# Minibinder variants against a CheW-like domain

The binder covers a largely hydrophobic stretch of β-strands, bordered by more polar loops, on a CheW-like domain-containing protein from Pseudomonadota.

Target sequence: MNELPSAWLKPSEALNRPLNRQVDDRIHGLTHVQVNRRLGFHVGNIGLLIGERAISELREWVTLCPIPNTAHWLMGIINLRGNLIPVFDLNLLLGLERTAEKKKRMLLILGQGEEAGGIVIDDLPIHIALTALDRLETIPPLPAAIKPFATVAYEKNGEVWFNFEHKGFFESLATRVAV

Starting binder, 94 residues: DLFEFLKDVLRDLVKEMGGSEKEVEEVIKILNEVEKNASKLKKKKRIKYLEEKYKEIEKVVKRIEEKAGPSKSLVKQFFKAVRLFFLPFLFEPN

Modelled complex:
């Protein structure tokens, strides 16, 4: 019997840290496994997990204000309730092929304040239930531009998911926006 | 138009920081000068010009900070918008 998603709403403990409970807990070791429900999204064939404490917002596509003389993967900016948010197409940035060309584009906003960034996505984010046992010891290969910001990976149902450190990633793009 | 979009945002931010209408006018005047003049300069001189104009904007914000004490987050958002305004001129090939 799995506990309800209170583990997703309460402060996280170390995932691989068992708690001493009743004597019966030793008999049913599964009661010590914490399931961490995460939101994930795809960029091409790469699965990325939104940070556990990250503020995220999904929005329908809106017209962006393009910035002249910048890289083609910087789609432009939007004004979200007074906050200027750059919007990036990571498929273009990472040189990845899109798998669903006819789907409507959406915007995934990650973070808040001056550090927020938007990502063009083609598919809705999905929920993924992860445990410490799903964690990979060896990080699968990633493009150089995102690799430093995706240092933890999981495998679930035959699919790899990388923790995505969006704040550092967006900061790293500032030096690369020039055409 | 990016520049009109950003000027509108920057007007609102100056007011939110506690700036006066005069300080709004000072910031917008500097931005209008940048928009008019930056592209007339070769890249090395243009960068120097933009640095000078950024410092002028910093002086206006410093006066606002001293009198009104806006949050640090709001000041950071303001300068993010200023840097976005300057960005096309920083990257203009020339």
């Amino acid at each position: 019997m799995n506990e309800l998603p209170s583990a997703w709403l309460k402060p996280s403990e170390a995932l691989n840290r068992p708690l001493n409970r009743q004597v019966d807990d030793r008999i049913h070791g599964l009661t010590h496994v914490q399931v961490n429900r995460r939101l994930g999204f795809h960029v091409g064939n790469i699965g990325l997990l939104i940070g556990e404490r990250a503020i995220s917002e999904l929005r329908e596509w809106v017209t962006l204000c393009p910035i002249p003389n910048t890289a083609h993967w910087l789609m432009g900016i939007i004004n979200l309730r007074g906050n200027l948010i750059p919007v990036f197409d990571l498929n273009l940035l990472l040189g990845l092929e899109r798998t669903a060309e006819k789907k409507k584009r959406m915007l995934l906003i990650l973070g808040q304040g001056e550090e927020a960034g938007g990502i063009v996505i083609d598919d809705l984010p999905i929920h993924i239930a992860l445990t410490a046992l799903d964690r990979l010891e060896t990080i699968p290969p990633l493009p150089a531009a995102i690799k430093p910001f995706a240092t933890v990976a999981y495998e679930k149902n035959g699919e790899v998911w990388f923790n995505f450190e969006h704040k550092g990633f967006f900061e790293s793009l500032a030096t690369r926006v020039a055409v | 138009d990016l520049f009109e979009f950003l000027k509108d945002v920057l007007r609102d931010l100056v007011k939110e920081m506690g700036g006066s209408e005069k300080e709004v006018e000072e910031v917008i005047k500097i931005l209008n000068e940048v928009e008019k003049n930056a592209s007339k300069l070769k890249k090395k001189k243009r960068i120097k010009y933009l640095e000078e104009k950024y410092k002028e904007i910093e002086k206006v914000v410093k006066r606002i900070e001293e009198k009104a004490g806006p949050s640090k987050s709001l000041v950071k958002q303001f300068f993010k918008a200023v840097r976005l305004f300057f960005l096309p001129f920083l990257f203009e090939p020339n």

Binder helices 1 and 4 lie across target Ile67, Ile77 and Leu84. Helix 4 also reaches target Glu114 at one end and Asn69 at the other. All structures and binding effects here are computed rather than measured, and may be mistaken.

Each step mutates the binder and is compared with the parent sequence, the best design up to that point.

## Step 1: Leu2→Phe and Ala81→Ile

With Leu2→Phe and Ala81→Ile, the predicted interaction is undisturbed. In helix 1, Phe2 adds target Pro68 to the leucine's contacts, while Ile81 in helix 4 presses more fully against target Leu84. Binder Lys80 loses its hydrogen bonds to the target backbone, which may offset the extra packing. Neither mutation is kept.

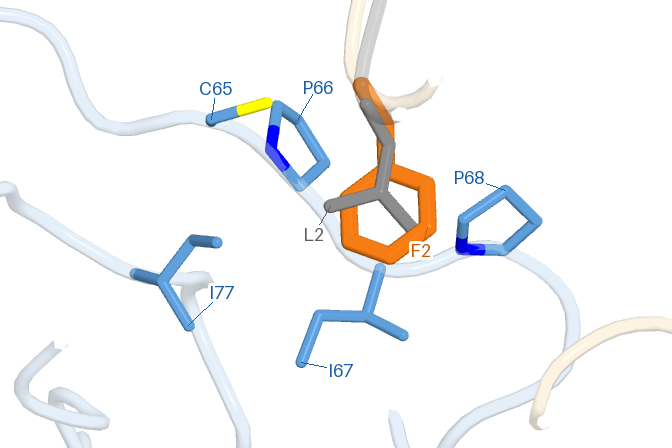
Leu2→Phe, with the old side chain gray, the new one orange, and target residues including Cys65, Ile67, Pro68 and Ile77 blue. Dashes in these pictures mark polar contacts in a single prediction; the text counts only contacts that most of the models share.

## Step 2: Phe5→Asn and Leu87→Phe

Computationally, the binder carrying Phe5→Asn and Leu87→Phe binds less favorably than the parent sequence. Binder Phe5 normally covers target Cys65, Ile77, Asn79 and Leu84, while Leu87 meets target Ile67 and Thr70. The variant cannot be placed reliably. Losing the ring from helix 1 plausibly costs hydrophobic burial, but either mutation could be responsible.

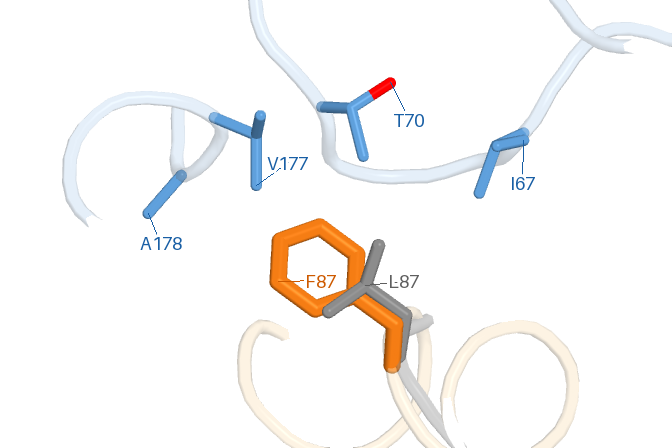
Leu87→Phe laid onto the earlier pose, near target Ile67, Thr70 and Val177.

## Step 3: Pro88→Ile

For predicted binding, Pro88→Ile is inconsequential. The helix 4 proline rests on target Ile67 and Pro68, with a backbone hydrogen bond to Asn69. Isoleucine only grazes the first two and lacks that bond, although binder Phe91 now reaches target Ile67, perhaps compensating. Proline stays.

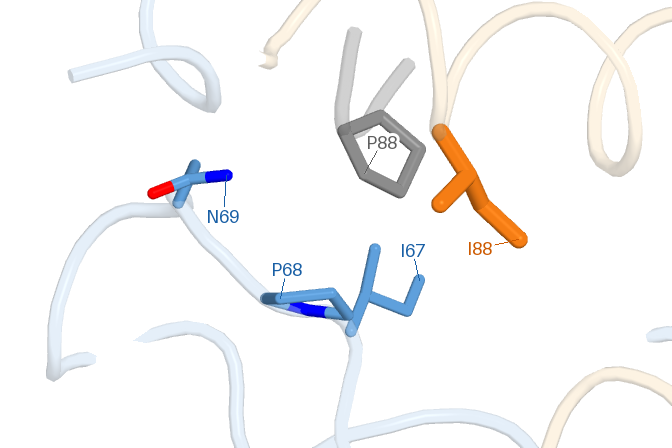
Pro88→Ile beside target Ile67, Pro68 and Asn69.

## Step 4: Phe5→Tyr and Leu87→Gln

Due to Phe5→Tyr and Leu87→Gln, the modelled interaction is undermined. No dependable pose emerges. Both mutations put polar groups where nonpolar side chains met target isoleucines, so a cost of burying them is plausible, though their effects cannot be separated.

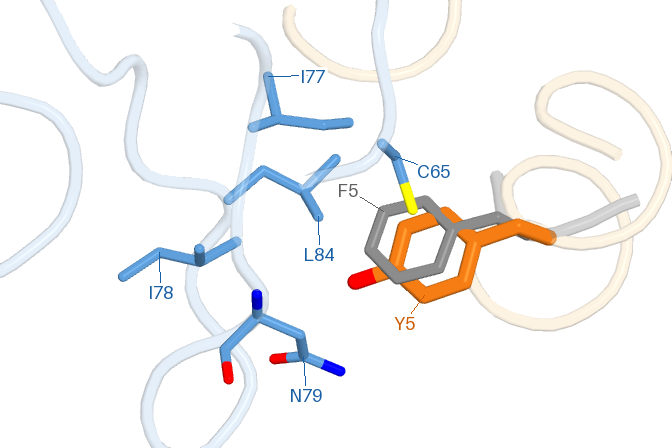
Phe5→Tyr among target Cys65, Ile77, Asn79 and Leu84.

## Step 5: Phe91→Tyr

Computationally, the binder carrying Phe91→Tyr binds comparably to the parent sequence. At the end of helix 4, either ring lies against target Asn69, Thr70, Val177 and Ala178. The hydroxyl finds no new partner, and the mutation is not kept.

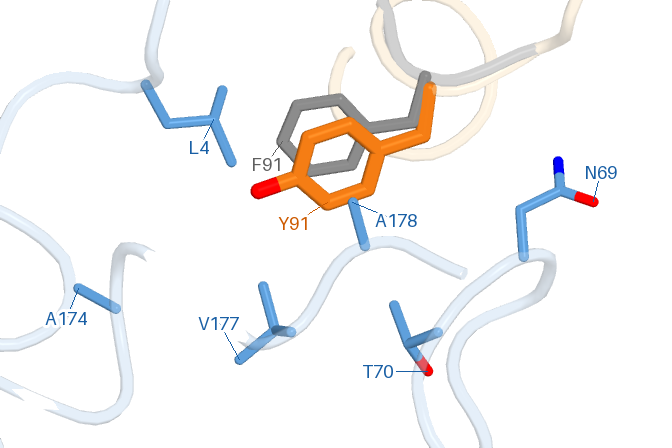
Phe91→Tyr near target Asn69, Thr70, Val177 and Ala178, with the old binder laid onto the new pose.

## Step 6: Leu84→Val

For binding to the target, Leu84→Val is predicted to be beneficial. The binder's leucine, in helix 4, sits against target Ile77 and Leu84, whereas the shorter valine only brushes target Ile67 and Ile77. These lighter contacts do not explain the gain. Val84 enters the parent sequence.

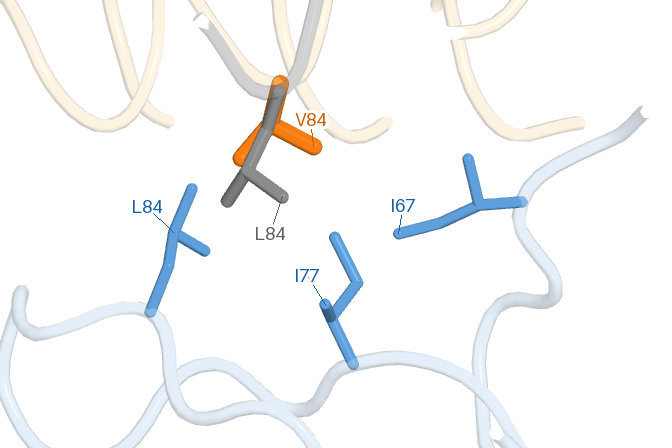
Binder Leu84→Val opposite target Ile67, Ile77 and Leu84.

## Step 7: Leu2→Pro and Glu92→Met

Due to Leu2→Pro and Glu92→Met, the predicted interaction is severely undermined. In the parent sequence, Leu2 covers target Ile67 and Ile77, while loop residue Glu92 hardly reaches target Asn69. Proline may sacrifice that packing or alter the start of helix 1, but the pose is uncertain and this step isolates neither mutation.

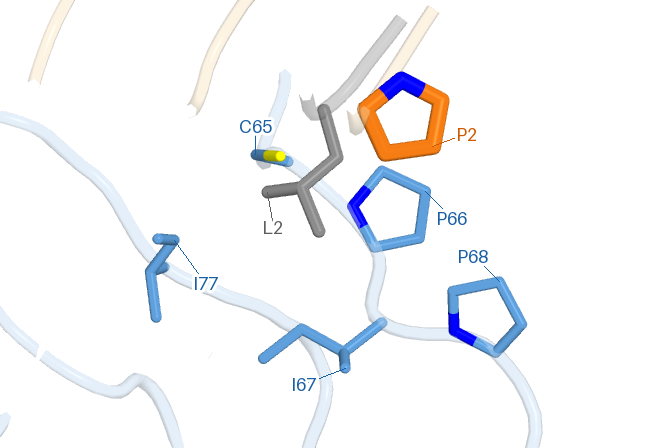
Leu2→Pro near target Cys65, Ile67 and Ile77.

## Step 8: Leu13→Thr and Phe91→Asn

Computationally, the binder carrying Leu13→Thr and Phe91→Asn binds more favorably than the parent sequence. In helix 1, Thr13 gives up a faint contact with target Gly82. Asn91 hydrogen-bonds to the backbone of target Asn69, which a phenyl ring cannot do, and binder Leu87 takes over the ring's contacts with target Thr70 and Val177. That exchange may underlie the gain, but the credit belongs to the pair, and both are carried forward.

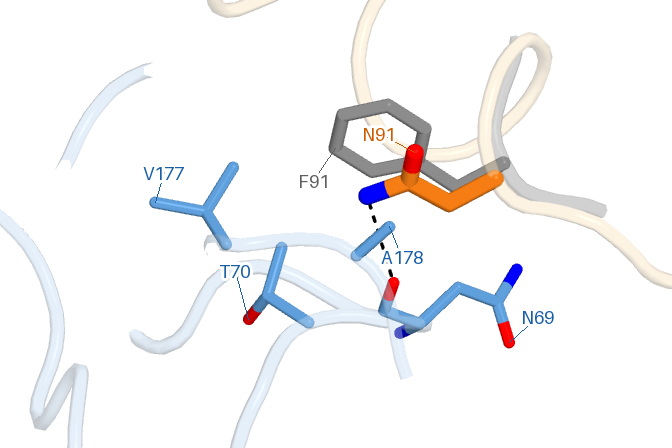
Phe91→Asn beside target Asn69, Thr70, Val177 and Ala178.

## Step 9: Ala81→Ser

For predicted binding, Ala81→Ser is harmful. Alanine and the more polar serine both only skim target Leu84, so the contacts leave the loss unexplained. Alanine stays.

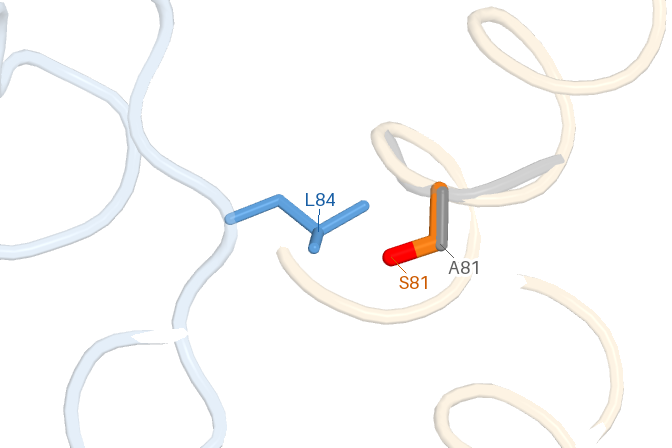
Ala81→Ser near target Leu84, with the old binder laid onto the new pose.

## Step 10: Lys76→Arg

With Lys76→Arg, the modelled interaction is essentially unchanged. Arginine keeps this helix 4 position against target Glu114 and adds a salt bridge, while binder Leu6 gains contact with target Leu84. A charge pair at the rim may be worth little in competition with water. Lysine stays.

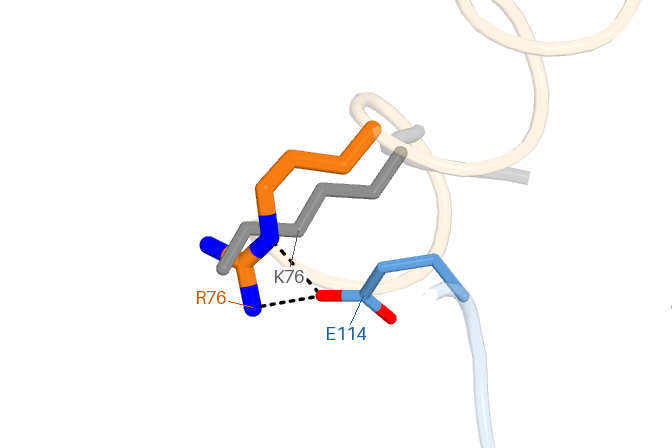
Lys76→Arg beside target Glu114.

## Step 11: Ala81→Ile and Asn91→Met

Computationally, the binder carrying Ala81→Ile and Asn91→Met binds far less favorably than the parent sequence. Its placement is unresolved. Methionine cannot reproduce the asparagine's hydrogen bond to target Asn69, and isoleucine adds bulk beside target Leu84. The tolerance of Ile81 in step 1 casts suspicion on Met91, although the surrounding sequence differs.

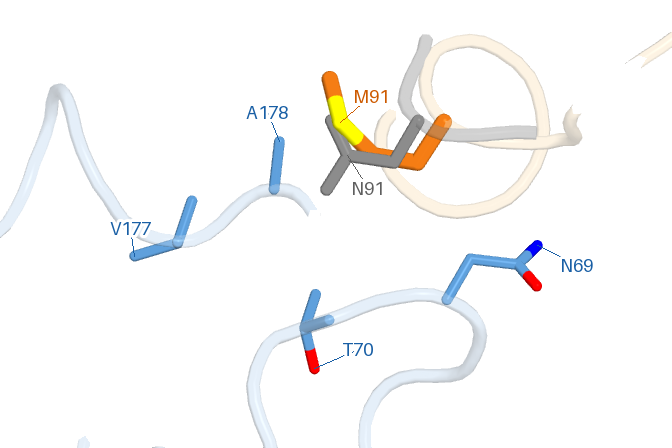
Asn91→Met near target Asn69, Thr70, Val177 and Ala178.

## Step 12: Gln77→Leu and Ala81→Tyr

For binding to the target, Gln77→Leu with Ala81→Tyr is predicted to be very harmful. Binder position 77, in helix 4, trades light contact with target Gly82 and Asn83 for Glu114. Tyr81 hydrogen-bonds to the backbone of target Gly82 and Leu84, but binder Lys80 loses its own bond to the latter. Binder Phe5 and Val84 also part from target Cys65 and Ile67, respectively, suggesting that the pair unseats the helices.

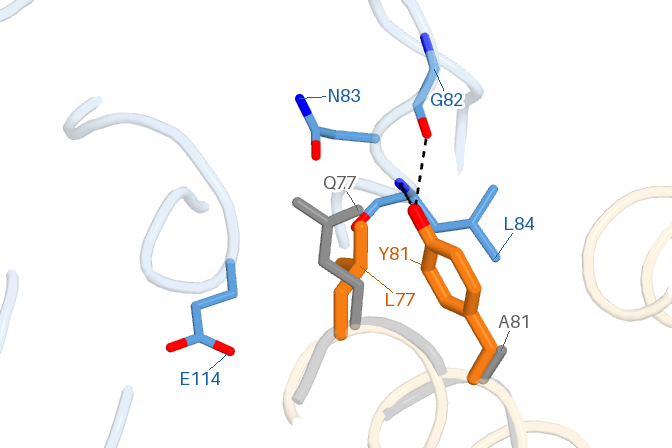
Gln77→Leu and Ala81→Tyr near target Gly82, Asn83, Leu84 and Glu114, with the old binder laid onto the new pose.

## Step 13: Leu6→Val

Due to Leu6→Val, the predicted interaction is reinforced. Leucine in helix 1 only grazes target Ile77 and Leu84, whereas valine settles against the latter. Binder Leu2 gains target Pro68, and binder Gln77 meets target Asn83 and hydrogen-bonds to the Gly82 backbone. The compact side chain may let both helices seat better. Val6 is carried forward.

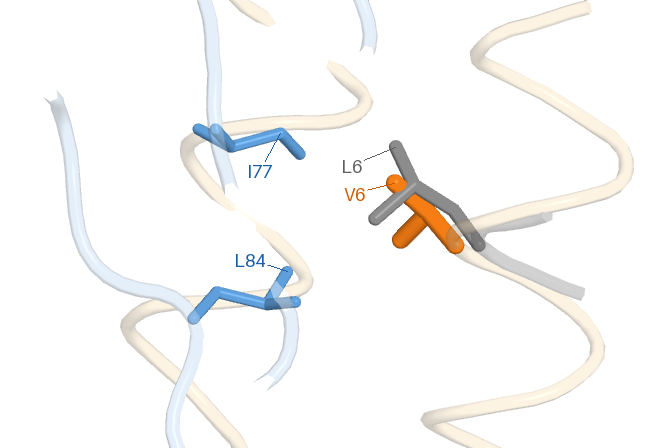
Leu6→Val beside target Ile77 and Leu84.

## Step 14: Lys76→Arg

Computationally, the binder carrying Lys76→Arg binds comparably to the parent sequence, which now includes Val6. Arginine again forms a salt bridge with target Glu114, and binder Phe5 picks up target Ile78, without evident benefit. Lysine is retained.

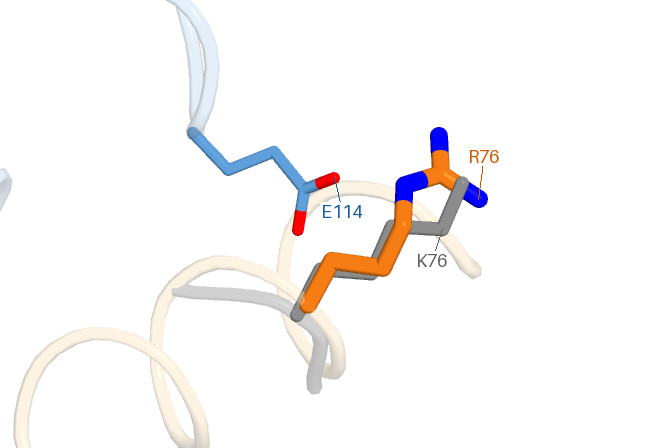
Lys76→Arg next to target Glu114.

## Step 15: Glu92→Met

For predicted binding, Glu92→Met is inconsequential. Either side chain makes only glancing contact with target Asn69, and glutamate stays. This points to Leu2→Pro as the likelier cause of the loss in step 7.

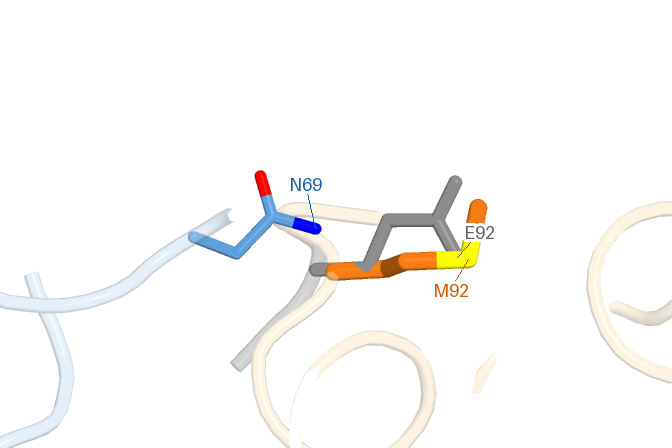
Glu92→Met near target Asn69.

## Step 16: Val9→Ala

Due to Val9→Ala, the modelled interaction is undermined. Valine in helix 1 spans target Asn79 and Leu84, but alanine reaches only the leucine, and binder Lys80 loses a hydrogen bond to target Asn83. A methyl group seems too small to fill this space, and valine stays.

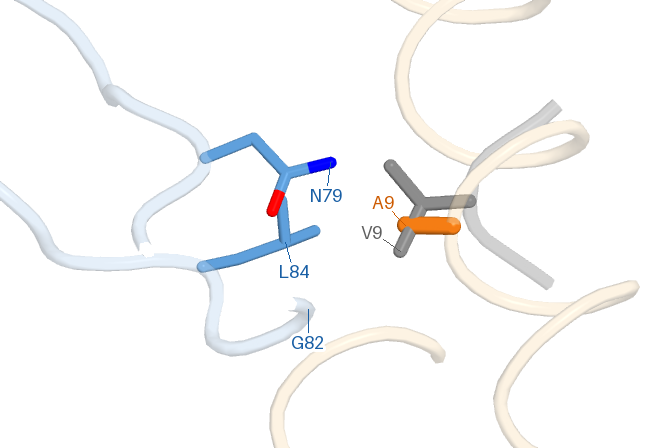
Val9→Ala near target Asn79, Gly82 and Leu84.

## Step 17: Val84→Phe

Computationally, the binder carrying Val84→Phe binds more favorably than the parent sequence. Valine at this stage rests only on target Leu84, while the ring extends across target Ile67, Ile77, Leu84 and Pro86. This broader hydrophobic cover appears to outweigh lost hydrogen bonds to target Gly82 and Asn83. Phe84 is carried forward.

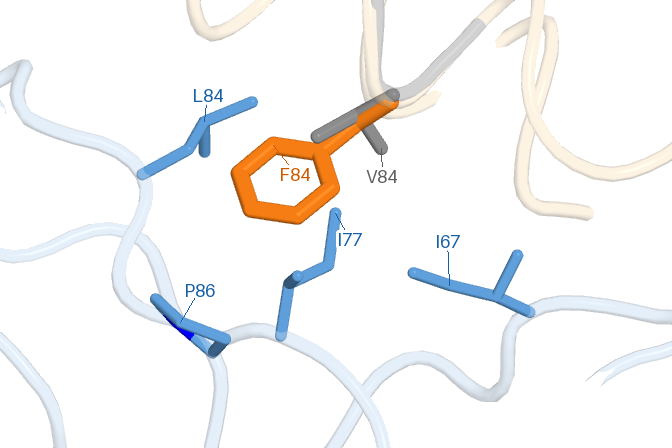
Val84→Phe among target Ile67, Ile77, Leu84 and Pro86.

## Step 18: Lys76→Asn and Ala81→Ser

For predicted binding, Lys76→Asn with Ala81→Ser makes little difference. The salt bridge that Lys76 now makes with target Glu114 gives way to hydrogen bonds from binder Asn76 and Ser73. Ser81 lies against target Leu84 as alanine does, though binder Lys80 loses its bond to that residue's backbone. Gains and losses may cancel, and neither mutation is kept.

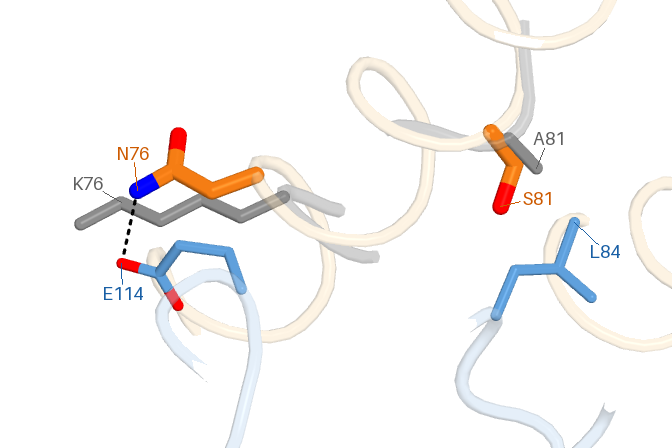
Lys76→Asn and Ala81→Ser near target Glu114 and Leu84.

## What this target wants from a binder

The best design overall is that of step 17: DLFEFVKDVLRDTVKEMGGSEKEVEEVIKILNEVEKNASKLKKKKRIKYLEEKYKEIEKVVKRIEEKAGPSKSLVKQFFKAVRFFFLPFLNEPN

It carries Leu6→Val, Leu13→Thr, Leu84→Phe and Phe91→Asn. Its interface is confidently modelled, and its predicted binding is far better than that of the starting binder.

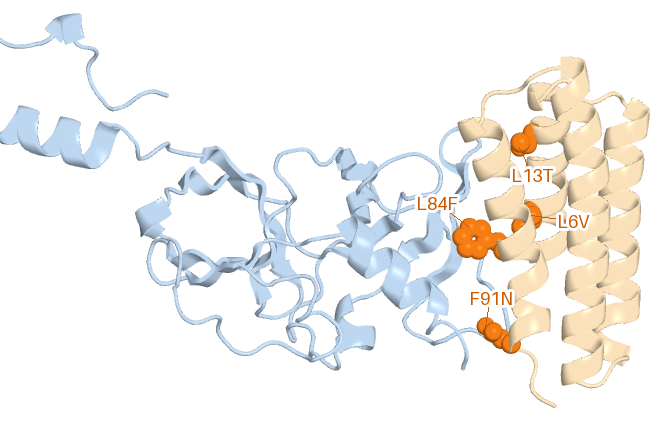
The final complex, with the target pale blue, the binder pale orange and side chains that differ from the start as orange spheres.

The predictions favor hydrophobic cover over target Ile67, Ile77 and Leu84. Binder helix 1 supplies Leu2, Phe5 and compact valines at 6 and 9, while helix 4 supplies aromatic Phe84 and aliphatic Leu87. At the margins they favor polar side chains that reach the target backbone: binder Lys80 to target Leu84, Glu114 and Ala116, and binder Asn91, introduced alongside Thr13, to target Asn69. Binder positions 76, 88 and 92 tolerate the substitutions tried.

They disfavor alanine at binder position 9 and give no reason to replace Ala81. On the less certain evidence of paired mutations, they also argue against proline at 2, methionine at 91, Leu77 combined with Tyr81, and a more polar residue at 5 combined with replacement of Leu87.